# Swapping side chains on a nanobody against a universal stress protein

The target is a bacterial universal stress protein: MLKKEIKHILAPVDESSRSHRVVERAIEMAETFQAKLILLHVRQKVPDILGEPYYQKVLNQYMEKAEMITAPLKKLIEESGVAHEVLILEGDPAEAIIDAAGDEKCDLIVMGTRGLTNFQGMALGSVSHKVIHVMDLMILLVP

The starting binder is a 113-residue nanobody: QVQLQESGGGLVQPGGSLRLSCAASGTKFGYHRSGWYRQAPGKERELVASIYSSGRPMYAESVEGRFTISRDNVKNTLYLQMNSLKPEDTAMYYCRDNYSDSWGQGTQVTVSS

Here is the predicted structure of the unmutated complex.
């Protein structure tokens, strides 16, 4: 049945409480397939109109937040021994996920069904919905 | 066969600017992630900037706001504009095509007073 080789797994995460569970499932998949795990966080873009030194100040704040989100998740991956990389991209989350999955040659995306921006009571968040609608690869949704 | 050729390095004073170029054959920069890496003596090679096929950039924190990666798909050429250069930017700079995992031979950037 599953003769396709899974070599690269993308795990997009945000600051929602579900990200820990998403990473746990992604680690299990990476262990099972002996695949590289790519942890992805998408941060806000620093406004283009800012000049120095304000541009650098805002950038530092956005990067600190991104590291606060990704650092504990990276620690989980490190403790598992799975080969991995952490990417912090900027812009629209769905578009960045699509870009990363394509260019990083991912075979599987492991992502949550809901996040901070989701309408309550919905089974599938707007980012997940858009990614599923656009991508032609395997997606594992973590409730 | 992928071939990457960097140019544009040199000696520059702190606060100065340089523009690196990387011409490619055997690959198309607009189809995959590509980027610039650097290696200072005794250090590991590190990412400086990447550009995705969509045009989305990614920068090392140490250079974001000072460096700009861009691509000319017609000339099949990757660029790195380096402004406000600091002594810690001194390194050999390499162009990489992430799809073929190919590297150029490097161009030296030296920032000193």

The site combines a strand bearing target L87, L89 and E90 with an acidic helix bearing E95, A96, D99 and D103. In the starting model, the binder's CDR2 loop lies across both, while CDR1 reaches target D103 and E104, and CDR3 meets target K105.

Every structure and binding outcome here comes from computation, with no experiment behind it. Numbering runs sequentially along each chain, without an antibody scheme. Each step makes its swaps on the best design so far, which we call the baseline.

## G30S, P57I and Y99D

Could G30S, P57I and Y99D give the binder a tighter hold? Yes, the predicted hold is tighter, and all three carry forward.

In CDR3, binder Y99 rests against target K105, and the aspartate replacing it forms a salt bridge with that lysine. Neither S30 in CDR1 nor I57 in CDR2 keeps a steady contact. The charge pair is a plausible reason for the gain, though nothing isolates it.

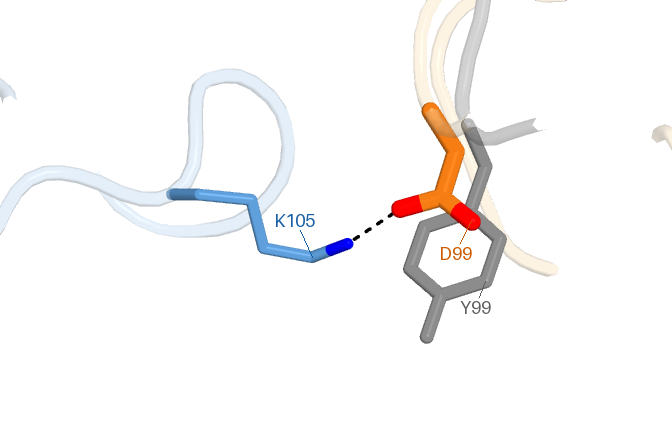
Binder Y99D beside target K105, with the old side chain gray, the new one orange and target residues blue. Throughout, dashed lines are the polar contacts of just the one model drawn; the discussion ignores those that don't recur across predictions.

## R33K and Y52N

Do R33K and Y52N help, hurt or make no difference? They hurt predicted binding badly.

Binder R33 in CDR1 forms salt bridges with target E85 and E104, while Y52 in CDR2 lies against L89 and D103 and hydrogen-bonds to E104. The variant has no reliable placement, so its contacts are unknown. Lysine keeps the charge, but asparagine gives up a broad aromatic face, which may matter more.

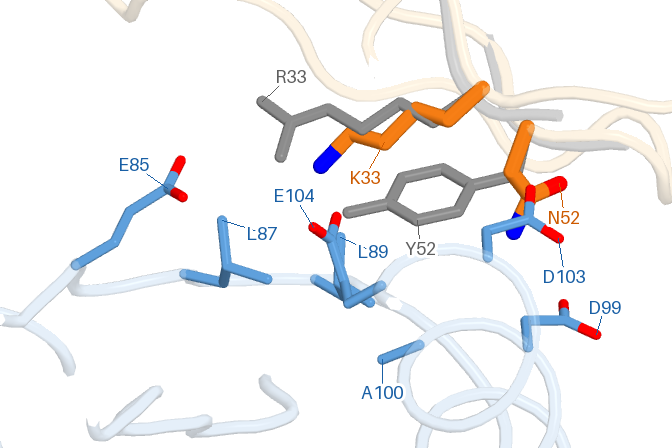
Y52N and R33K overlaid on the baseline pose, near target E85, L89, D103 and E104.

## S54G, R56L and D99N

What do S54G, R56L and D99N do to affinity? They lower predicted affinity sharply, leaving the binding position uncertain.

In CDR2, binder S54 hydrogen-bonds to target D99, and R56 forms salt bridges with E95 and D99. Glycine and leucine side chains can do neither, so those acids may lack partners. The binder's own D99 also loses the charge it offers target K105.

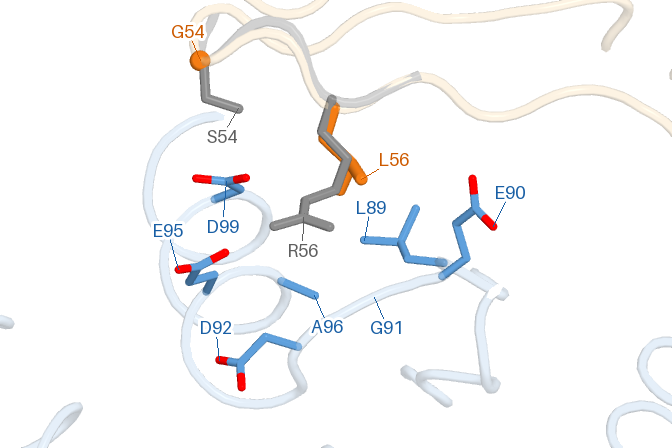
R56L and S54G overlaid on the baseline pose, near target L89, E95, A96 and D99.

## Y52K, S54N and D99N

Where does a variant with Y52K, S54N and D99N stand against the baseline? Far behind in predicted binding, with no dependable pose.

Lysine might seem suited to an acidic helix, but it replaces the binder ring resting on target L89 and D103. The other swaps alter the serine bonded to target D99 and neutralize the partner of target K105. Any of these could contribute.

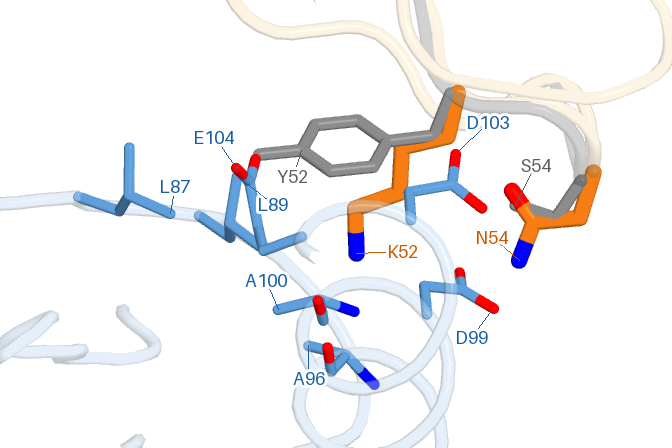
Y52K and S54N overlaid on the baseline pose, near target L89, D99, D103 and E104.

## Y31W and D99P

How do Y31W and D99P change binding? They erode predicted binding severely, and the binder finds no convincing position.

Binder Y31 in CDR1 only grazes target D103, so little direct contact is at stake there. Proline at binder position 99 cannot form the salt bridge to target K105, and it restricts the backbone, which could reshape CDR3.

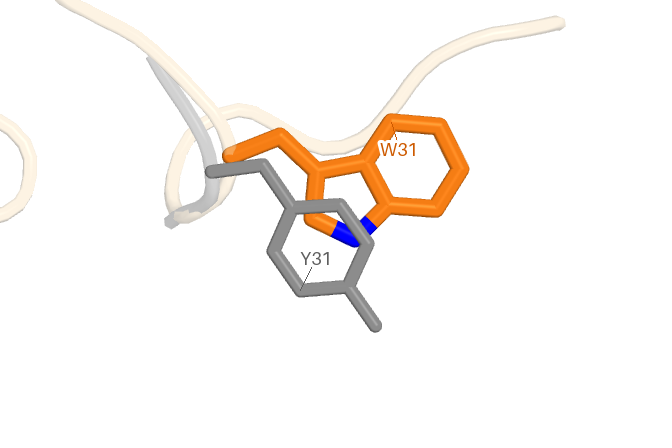
Y31W overlaid on the baseline pose, with no target residue close enough to draw.

## Y52S and S53I

Do Y52S and S53I enhance binding? No, predicted binding falls a long way, and the pose is unresolved.

Binder S53 hydrogen-bonds to target D103 through both backbone and side chain, and isoleucine lacks the hydroxyl for that. Serine at position 52 retains a hydroxyl but is probably too short to cover the surface tyrosine does.

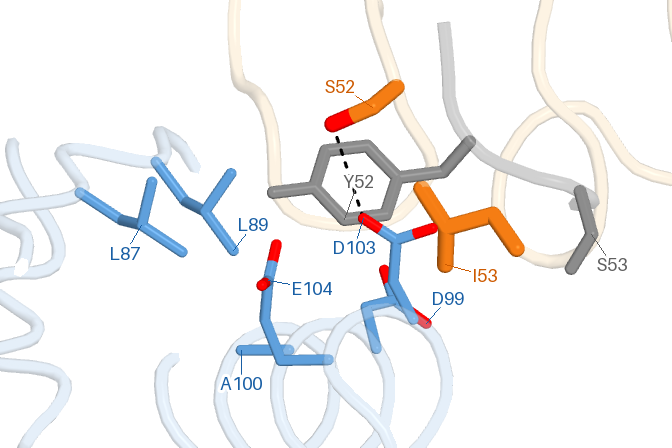
Y52S and S53I near target L89, D99, D103 and E104.

## Y52V and S53E

Could Y52V and S53E tighten the hold? No, the modelled hold is much looser, with no trustworthy placement.

Valine is hydrophobic but offers target L89 and D103 far less surface than a ring. Glutamate at binder position 53 puts a negative charge where serine bonds to target D103, so repulsion is a likely added cost.

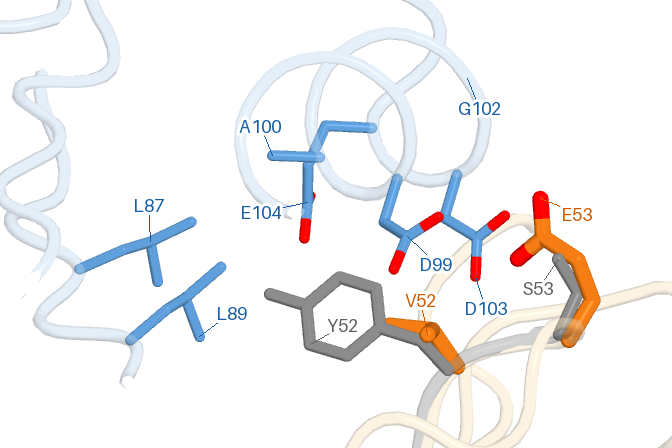
Y52V and S53E overlaid on the baseline pose, near target L89, D103 and E104.

## R33F, Y52P and R56K

Are R33F, Y52P and R56K helpful, harmful or neutral? Very harmful to predicted binding, and the pose becomes unreliable.

Phenylalanine removes the binder charge that pairs with target E85 and E104. Proline removes the ring at position 52 and may bend CDR2. Lysine at 56 is the mildest change, staying positive where arginine meets target E95 and D99, but its effect cannot be separated out.

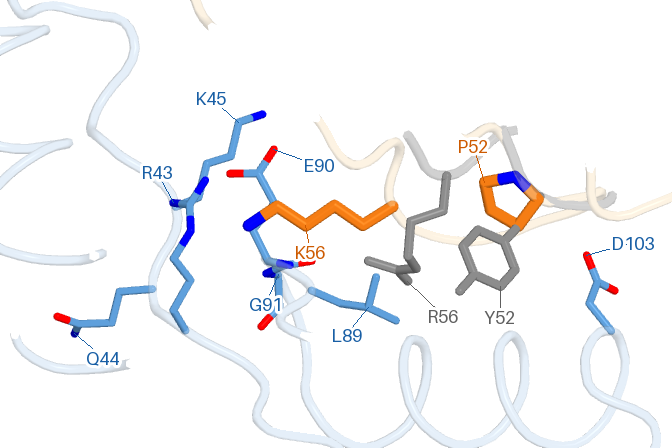
R56K and Y52P overlaid on the baseline pose, with target R43, L89, E90 and D103.

## Y31W and Y52K

What happens to affinity with Y31W and Y52K? Predicted affinity drops steeply, with no clear docking position.

Both swaps have appeared alongside changes to binder D99. This time that aspartate stays, so its loss is not needed for a collapse. Giving up the ring against target L89 and D103 is a reasonable suspect, although the bulkier W31 is not cleared.

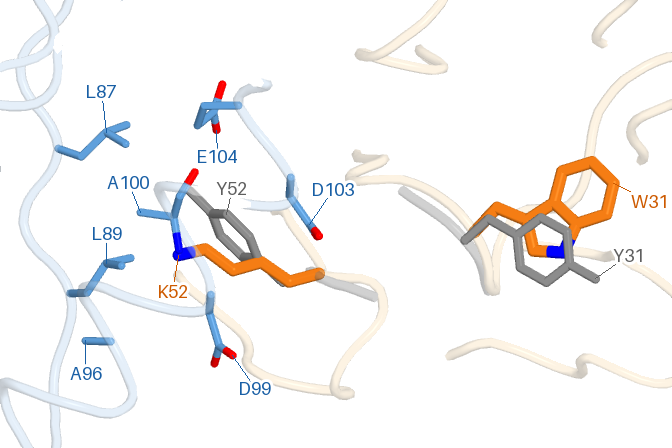
Y52K and Y31W overlaid on the baseline pose, near target L89, D103 and E104.

## H32T and R56T

Where do H32T and R56T put the binder relative to the baseline? Far ahead in predicted binding, so both join the baseline.

Binder T56 gives up arginine's salt bridges but still sits against target L89 and A96, and it hydrogen-bonds to target D99. Threonine's methyl and hydroxyl plausibly suit this boundary between hydrophobic and acidic surface, whereas the leucine tried earlier has no polar group. In CDR1, T32 loses histidine's faint contact with target D103.

The pose also shifts. Binder R33 trades its salt bridges with target E85 and E104 for one with D103, while Y52 now leans on target D99 and hydrogen-bonds to D103. The gain may come from this reseating, to which either swap could contribute.

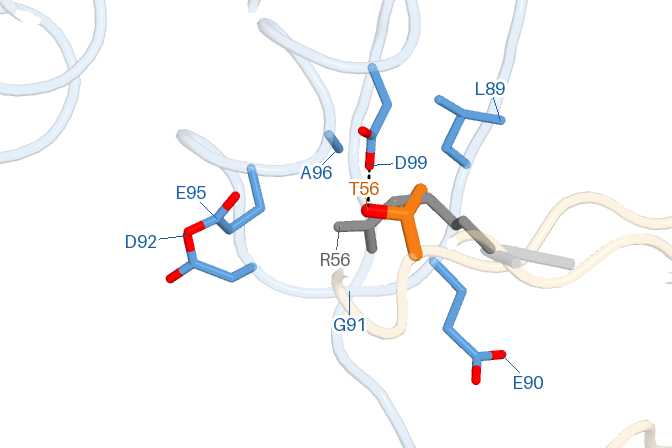
R56T among target L89, E90, E95, A96 and D99.

## I57L and D101G

How is binding affected by I57L and D101G? They erode predicted binding, and the baseline stays.

In the shifted pose, binder I57 lies against target E90, and their backbones share a hydrogen bond. Leucine preserves that arrangement. Position 101 in CDR3 has no steady target contact as either aspartate or glycine, so the contacts do not explain the decline.

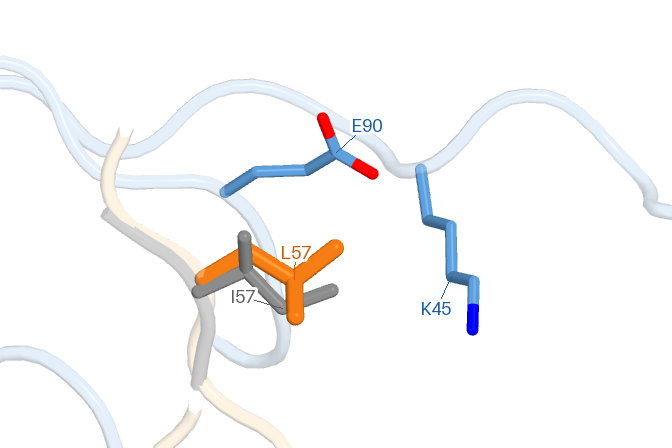
I57L beside target K45 and E90.

## Y52G and Y59F

Does the variant with Y52G and Y59F bind better? No, predicted binding is greatly reduced, and no pose is convincing.

Glycine strips away the binder side chain that covers target D99 and D103. Y59F, also in CDR2, removes just a hydroxyl from a residue that brushes target R43 and E90. The missing ring seems the likelier cause.

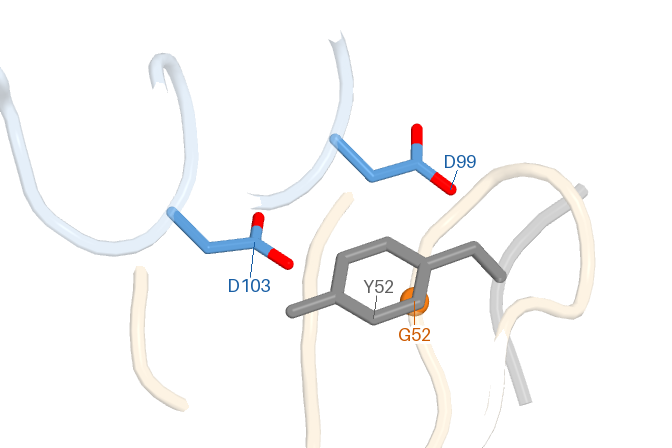
Y52G beside target D99 and D103.

## Y52R and T56A

Could Y52R and T56A give a firmer hold? No, the predicted hold is far weaker, and the placement is uncertain.

Arginine could in principle pair with target D99 or D103, but its flexible chain may be a poor substitute for the ring. Alanine at binder position 56 loses the hydroxyl bonded to target D99 and offers less surface to L89 and A96.

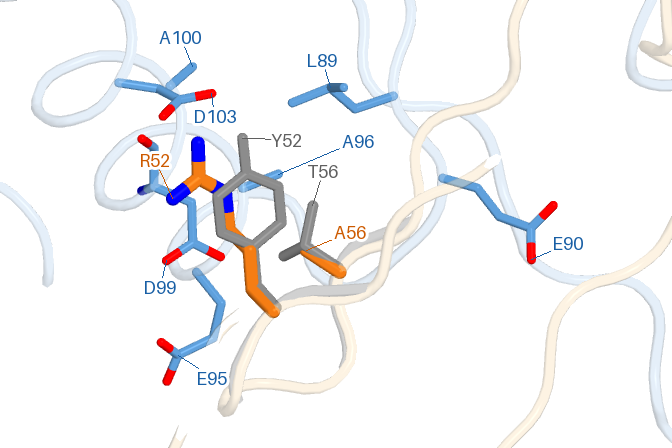
T56A and Y52R overlaid on the baseline pose, near target L89, A96, D99 and D103.

## Y52L and I57V

Do Y52L and I57V help, hurt or change nothing? They hurt predicted binding heavily, leaving no reliable pose.

Valine at binder position 57 trims a single carbon and could still bond to target E90 through its backbone. Leucine at 52 keeps hydrophobic bulk but lacks tyrosine's flat face and hydroxyl, suggesting that bulk alone is not enough against target D99 and D103.

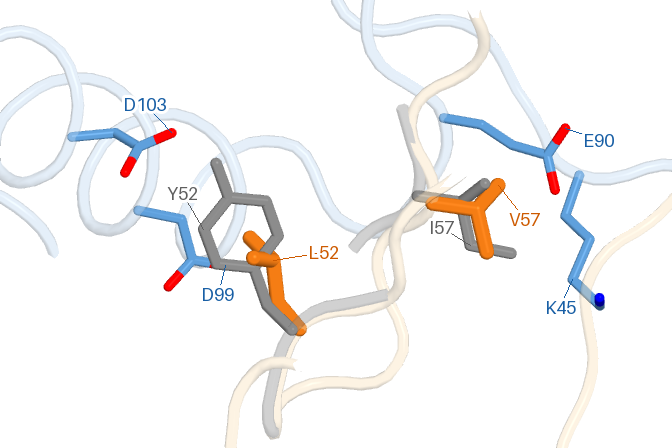
Y52L and I57V overlaid on the baseline pose, near target K45, E90, D99 and D103.

## Y31E and Y52W

What do Y31E and Y52W do to affinity? They raise predicted affinity, and both carry forward.

Binder W52 rests on target D99 and D103 as tyrosine does, though without the hydrogen bond to D103. Position 31 has no steady contact before or after. Every non-aromatic replacement at 52 belongs to a much poorer variant, so a broad ring appears to matter more than the hydroxyl. E31 could still account for some of the gain.

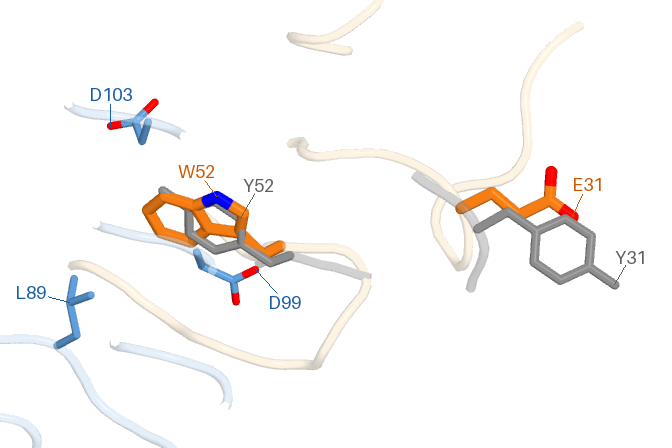
Y52W and Y31E, with target L89, D99 and D103.

## S54N and Y59H

Where does the variant with S54N and Y59H stand? Far behind the baseline in predicted binding, without a settled pose.

Binder S54 nestles against target E95 and hydrogen-bonds to target D99. Asparagine can also donate hydrogen bonds, but may be too large here. Histidine replaces a tyrosine with only glancing contacts to target R43 and E90, though it could affect the binder's own structure.

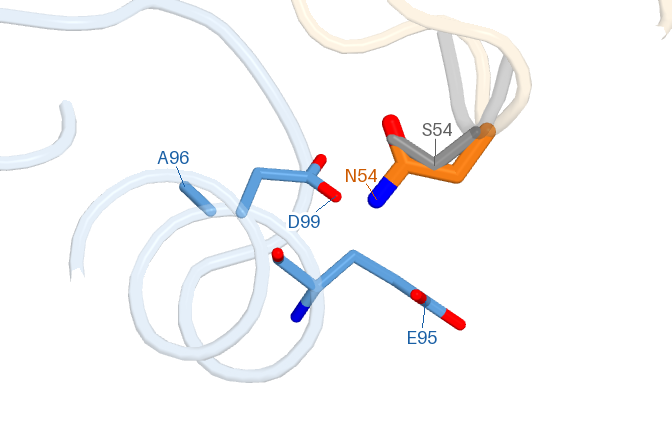
S54N overlaid on the baseline pose, near target E95, A96 and D99.

## What this target wants

The best design carries G30S, Y31E, H32T, Y52W, R56T, P57I and Y99D. Its predicted binding is far better than the start's, and its modelled interface is confident.

Its sequence is: QVQLQESGGGLVQPGGSLRLSCAASGTKFSETRSGWYRQAPGKERELVASIWSSGTIMYAESVEGRFTISRDNVKNTLYLQMNSLKPEDTAMYYCRDNDSDSWGQGTQVTVSS

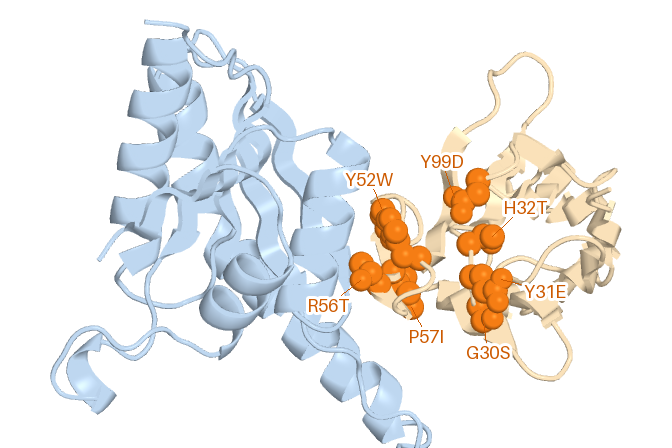
The final complex, with the target pale blue, the binder pale orange and side chains that differ from the start as orange spheres.

The predictions favor an interface built around CDR2. Binder position 52 calls for a large aromatic against target D99 and D103. Small hydroxyl-bearing residues suit 54 and 56, both bonding to target D99, with T56 also covering L89 and A96. Binder I57 pairs its backbone with target E90, and M58 adds hydrophobic contact with L89.

At the edges, the models favor a positive binder R33 facing target D103 and a negative framework E64 facing target R43, while binder G65 bonds through its backbone to target Q56. The early salt bridge to target K105 is not among the final contacts.

Since every step combines swaps, these preferences are inferences. They argue against non-aromatic residues at 52, against replacing the serines at 53 and 54, and against a purely nonpolar side chain at 56. Acidic as this site is, the predictions favor a close fit with well-placed hydroxyls over extra positive charge.